Biochemist: The target is a CinA C-terminal domain-containing protein from Micrococcales, possibly just one domain of it.

Target sequence: MTTTAQPSAFLLALVRGLRERGLTLACAESLTAGRVAAAVADIPGASTVLQGGVVAYQNRVKHEVLGVDAQVLDTRGAVDPETARQMAAGARRLVGADIGVSTTGVAGPEPHQGKAVGTVWVGLAVGEELADQAAVVVGEGGEPQADGTVTAARLLQLDGDREAIRAQSTQAALAMVAELLGR

Starting 63-residue minibinder: MSDYAIFYIEDGEARVRPVRPLSADELADLFEKHGFAVIVPRDDPELFERAREAVRRLVERRR

Structure prediction before any mutation:
Amino acid sequence: MTTTAQPSAFLLALVRGLRERGLTLACAESLTAGRVAAAVADIPGASTVLQGGVVAYQNRVKHEVLGVDAQVLDTRGAVDPETARQMAAGARRLVGADIGVSTTGVAGPEPHQGKAVGTVWVGLAVGEELADQAAVVVGEGGEPQADGTVTAARLLQLDGDREAIRAQSTQAALAMVAELLGR
Amino acid sequence: MSDYAIFYIEDGEARVRPVRPLSADELADLFEKHGFAVIVPRDDPELFERAREAVRRLVERRR
């Protein structure tokens, strides 16, 4: 009895883990175009977990809605670890979630501002109460924000066409949230 | 069952519509057409108002 639900076994465990801990999730998505939020929303019981989020391609939306620092966008660009961290923090703040996760990167077919196709940053943001867990996920450089939020970013170097890069980014973002829960 | 509202801008004006369920295809379509979306639970007035205000500011700042 093989099913097409292999991704849903992972997602079932993730949603269950968040629900059991009373934790909520917000998504800030660029290249993934809402796939992270939708993947979570497909799981029974997800409405107690998914608070919502923002899908934003434009730097103006990243700045105005998600609060990404305009100087970061102007000097470092949209595909950058600091942009990813601030996107995650912005979504978390906007919908009042415990965890923010973000995706920003180059799905192709063209490079963007010197970044190769397949370059993707995944961001994560949590409050001080989850700081220890976030430090484990980060590996390098968790960054406290002025409001007590702790943020992290992870670089992906992905292969494939636009859709493959979007799918891998979606999976990697959700995997990063799962790592926060301790596995 | 998930009940969400999606806020977006169409033709320079803020729009909102409910969705049930939240669909990746629908979000991608709105995103491709309008360049962003804000998603909040439909039955949470505080979050609904936050989303509305965020989108209103985007509309105002276009001028």

What does the site look like?

Structural biologist: Helices and loops flank an exposed target strand, G52 to A56, which pairs with the binder's third strand. All structures and outcomes here are model predictions, not experimental results.

Biochemist: What happens with S2I+P41Y+R61K?

Structural biologist: The modelled interface deteriorates sharply, and no reliable binding pose emerges. Binder P41, in strand 3, lay against target Q51, while binder S2 and R61 made little contact. Tyrosine might fit poorly there, but the substitutions cannot be separated. The start remains the working design.

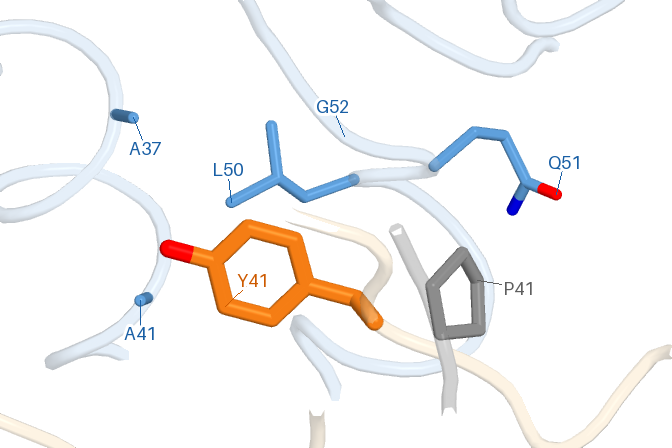
P41Y near target L50, Q51 and G52, with the old side chain gray, the new one orange and target residues blue. Dashes in these pictures mark polar contacts in a single prediction; the text goes by what most predictions agree on, which may be fewer bonds.

Biochemist: And A24Y+L27Y+L58E+R62D, across both helices?

Structural biologist: That is computed to be strongly unfavorable and is dropped. The binder cannot be placed with confidence. Its L27 met target G34, and its L58 met target V61, E64 and V65. Glutamate beside that acidic, partly nonpolar patch is one possible cause.

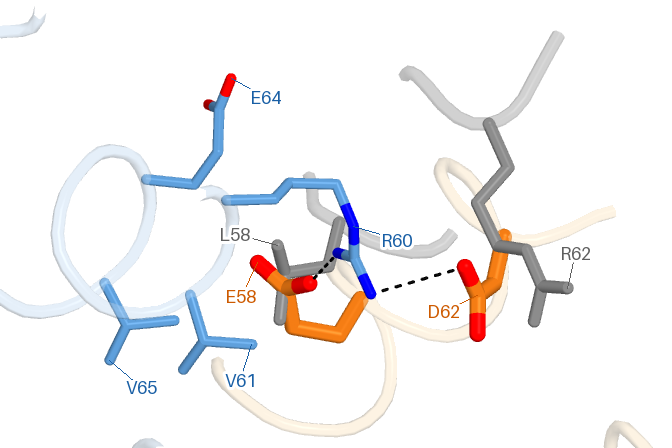
L58E+R62D beside target R60, V61, E64 and V65.

Biochemist: What about V38D+V40Q+P41Q in strand 3?

Structural biologist: The modelled interface deteriorates badly, leaving the pose uncertain, so nothing is kept. Binder V38 rested on target V54, and binder V40 grazed target Q51 and V95. Burying a charge or polar group among valines may be costly.

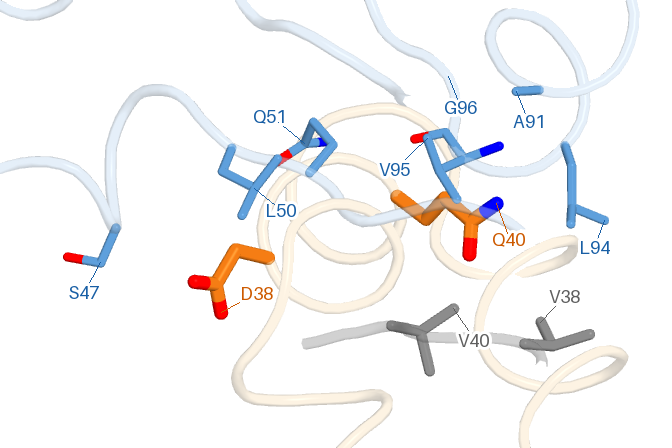
V38D+V40Q laid onto the earlier pose, near target Q51, L94 and V95.

Biochemist: What does A54V do in helix 2?

Structural biologist: It is computed to be favorable and enters the working design. Alanine hardly reached target V65, whereas valine sits against it, probably filling a nonpolar gap. Binder F36 also gains contact with V65, though binder V38 loses target V54.

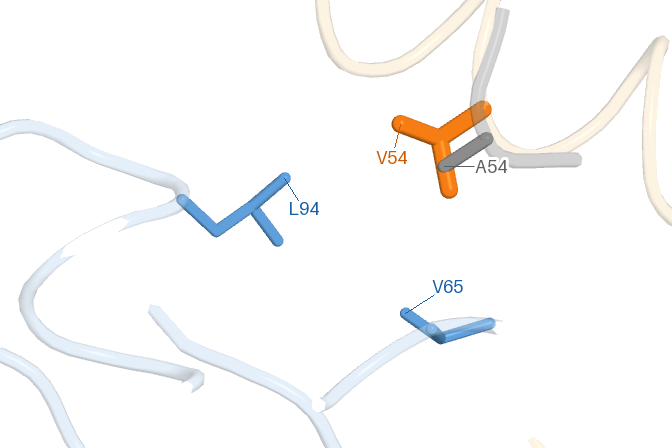
A54V beside target V65 and L94.

Biochemist: How does A37W+R50S+R61H fare?

Structural biologist: The modelled interface deteriorates greatly, and the set is discarded. Binder W37 keeps the backbone hydrogen bond to target V55 and adds contacts along that strand and with target G34. But binder L22 and L27 lose target A37 and G34, respectively, and serine lacks R50's hydrogen bond to the target L94 backbone. Position 61 stays peripheral. Tryptophan crowding and the lost bond could both contribute.

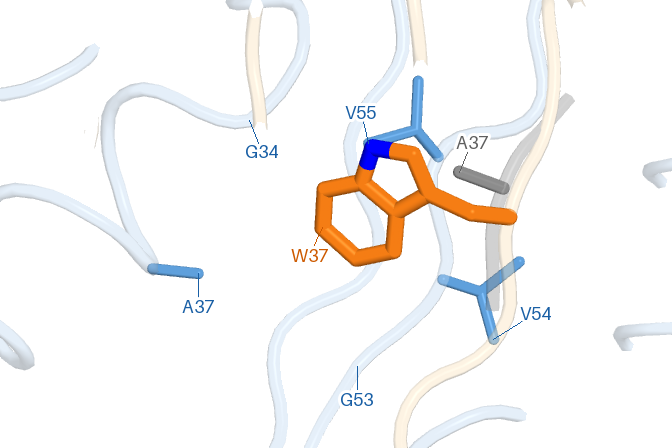
A37W among target G34, A37, G53, V54 and V55.

Biochemist: And F31V in helix 1?

Structural biologist: The modelled interface improves, so valine stays. Phenylalanine touched target A33, V55, A56 and Y57; valine keeps only V55 and Y57, and binder F36 loses target V65. A compact side chain may sit more comfortably here, though the contacts alone do not explain the gain.

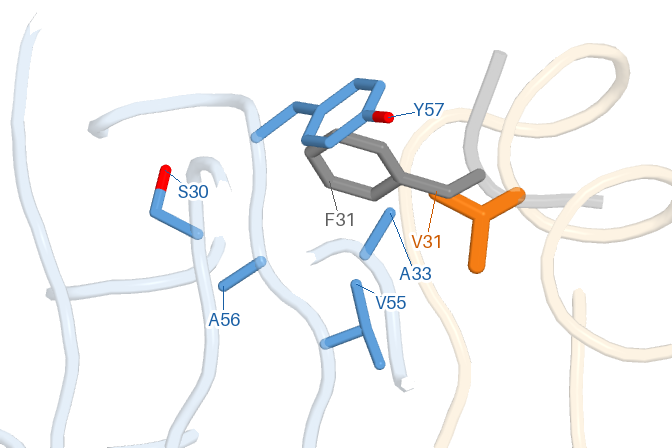
F31V near target A33, V55, A56 and Y57.

Biochemist: What comes of L47V in helix 2?

Structural biologist: It is computed to be about neutral and is not adopted. Both side chains meet target V95, suggesting that leucine's length is dispensable. Binder V38 and I39 gain contacts with the target strand, without clear benefit.

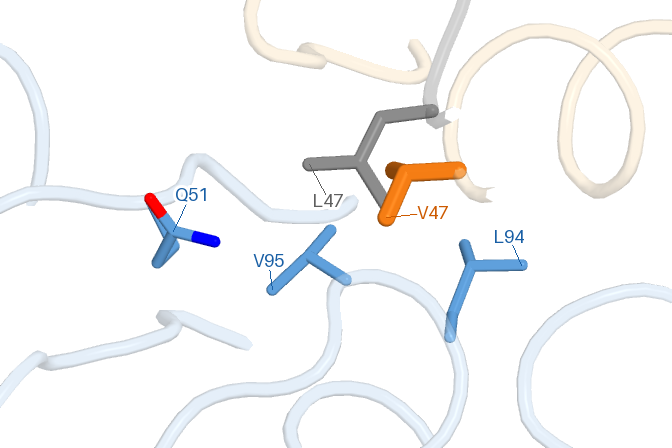
L47V near target Q51, L94 and V95.

Biochemist: What about R61K alone?

Structural biologist: The modelled interface is essentially unchanged, so arginine stays. In the working design, binder R61 now forms a salt bridge with target E64, and the similarly positive lysine preserves it.

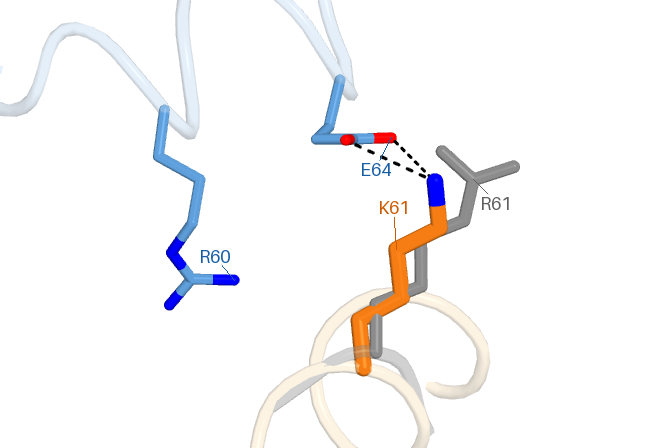
R61K beside target R60 and E64.

Biochemist: How about D3E+A28E+P41R+L47A?

Structural biologist: The combination is computed to be favorable, and all four carry forward. Where alanine only brushed target A33, binder E28 rests on it and forms salt bridges with target R35 and R166. Binder R41 keeps proline's contact with target Q51 and hydrogen-bonds to the backbones of Q51 and S47; unlike proline, it has a backbone NH to offer. Binder E3 adds a hydrogen bond to target S47, and binder A47 still reaches target V95. The polar pairings plausibly help, but none can be credited individually.

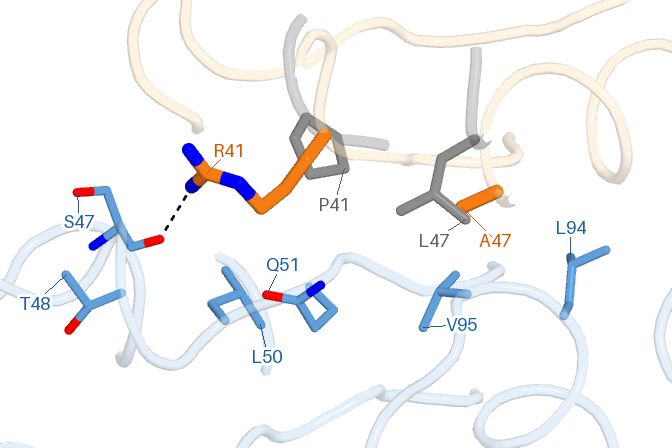
P41R+L47A near target S47, Q51, L94 and V95.

Biochemist: And R62S, near the C-terminus?

Structural biologist: It is computed to make little difference and is left out. Arginine only skirted the like-charged target R60. Serine hydrogen-bonds to it, but such a bond at the rim may gain little over bonding to water.

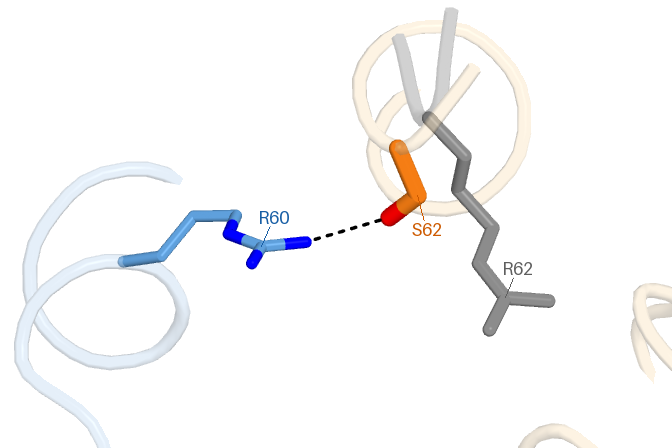
R62S beside target R60.

Biochemist: What does K33R do in helix 1?

Structural biologist: The modelled interface holds steady, and lysine remains. Neither residue makes lasting contact with the target, and the charge is conserved.

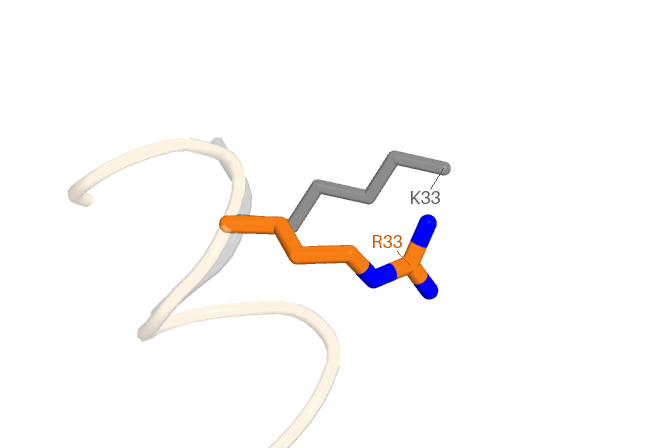
K33R, with no target residue close enough to draw.

Biochemist: What happens with Y4P+I9P+F36V?

Structural biologist: The modelled interface improves, giving a new working design. Binder Y4's contact and hydrogen bond with target L50 disappear, as does binder R41's bond to the target S47 backbone. Instead, binder M1 settles against target L50 and Q51, and binder S2 pairs backbones with S47. Binder V36 retains phenylalanine's contact with target V61, while position 9 stays off the interface. The rearranged N-terminus may help, though no substitution is isolated.

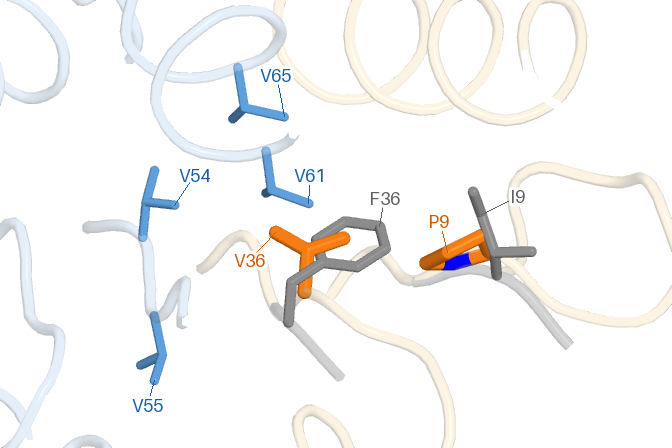
F36V+I9P, with target V54, V55, V61 and V65.

Biochemist: And V40L in strand 3?

Structural biologist: It is computed to be highly unfavorable, so valine stays. Valine only grazed target Q51, while leucine reaches target V95, and binder R41 regains bonds to the target backbone. However, binder M1 and S2 lose their contacts with target S47, L50 and Q51. The longer side chain may shift the fit enough to dislodge the N-terminus.

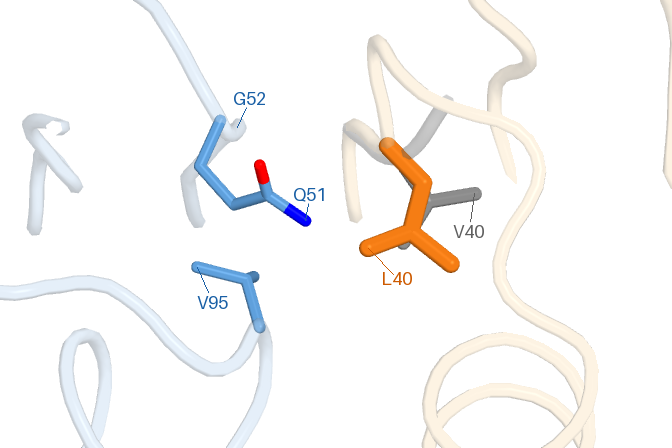
V40L near target Q51, G52 and V95.

Biochemist: What about A24F+I39G+V40H?

Structural biologist: The modelled interface deteriorates severely, with no dependable pose, and these are set aside. Binder A24 touched target R35, and binder I39 covered target G52 and G53 while pairing backbones with G53. Glycine could loosen that pairing, and the bulkier residues at 24 and 40 might not fit.

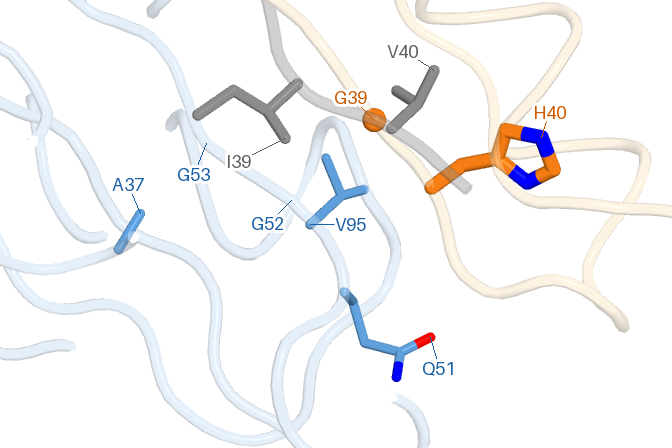
I39G+V40H near target Q51, G52, G53 and V95.

Biochemist: And L22F+V31N+L58E?

Structural biologist: That is computed to be very unfavorable, with no trustworthy placement, and is not kept. Binder L22, in a loop, lay on target A37 and A41, binder V31 on target V55 and Y57, and binder L58 against target E64. Added bulk, lost nonpolar contact and charge repulsion are all possible causes.

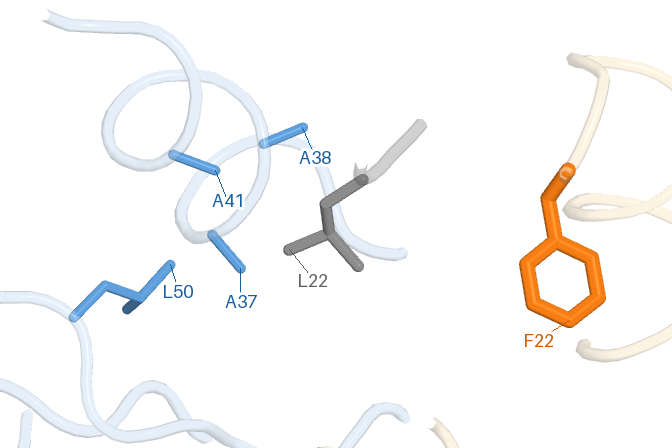
L22F laid onto the earlier pose, near target A37, A38, A41 and L50.

Biochemist: Which design comes out best overall?

Structural biologist: The one carrying D3E+Y4P+I9P+A28E+F31V+F36V+P41R+L47A+A54V. Its modelled interface improves greatly on the start and is predicted with confidence.

Final sequence: MSEPAIFYPEDGEARVRPVRPLSADELEDLVEKHGVAVIVRRDDPEAFERAREVVRRLVERRR

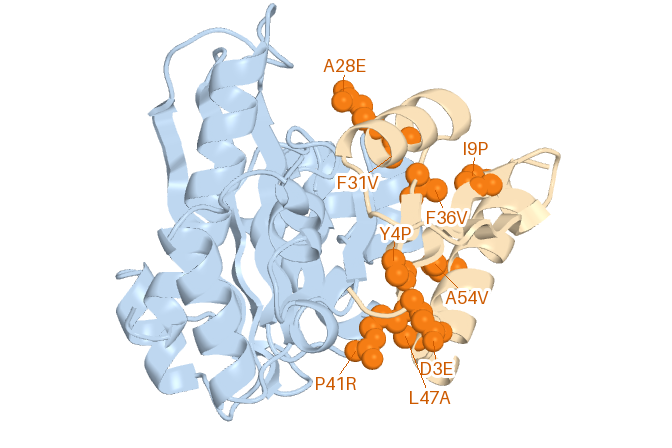
The final complex, with the target pale blue, the binder pale orange and side chains that differ from the start as orange spheres.

Biochemist: So what does this target want from a binder?

Structural biologist: The predictions favor a paired strand surrounded by modest nonpolar side chains. Binder A37 and I39 bond to the backbones of target V55 and G53, with binder V38 against target V54. Valine suits binder position 31, by target V55 and Y57, and position 54, by target V65 and L94; each helps as a single substitution. Binder L22, L27, V36, A47 and L58 extend the nonpolar contact.

Around that core, the best model places binder E28 by target R35 and R166, a positive residue at binder 61 by target E64, and binder R50 at the target L94 backbone. Binder R41 and D44 hydrogen-bond to target Q51, and the N-terminus lies along target S47, L50 and Q51.

The clearest thing to avoid is leucine at binder position 40. Bulky aromatics at 22, 24, 27 or 37, polar residues at 31, 38 or 40, glycine at 39 and glutamate at 58 are also suspect, though they appear only in combinations. Extra contacts alone do not ensure stronger predicted binding.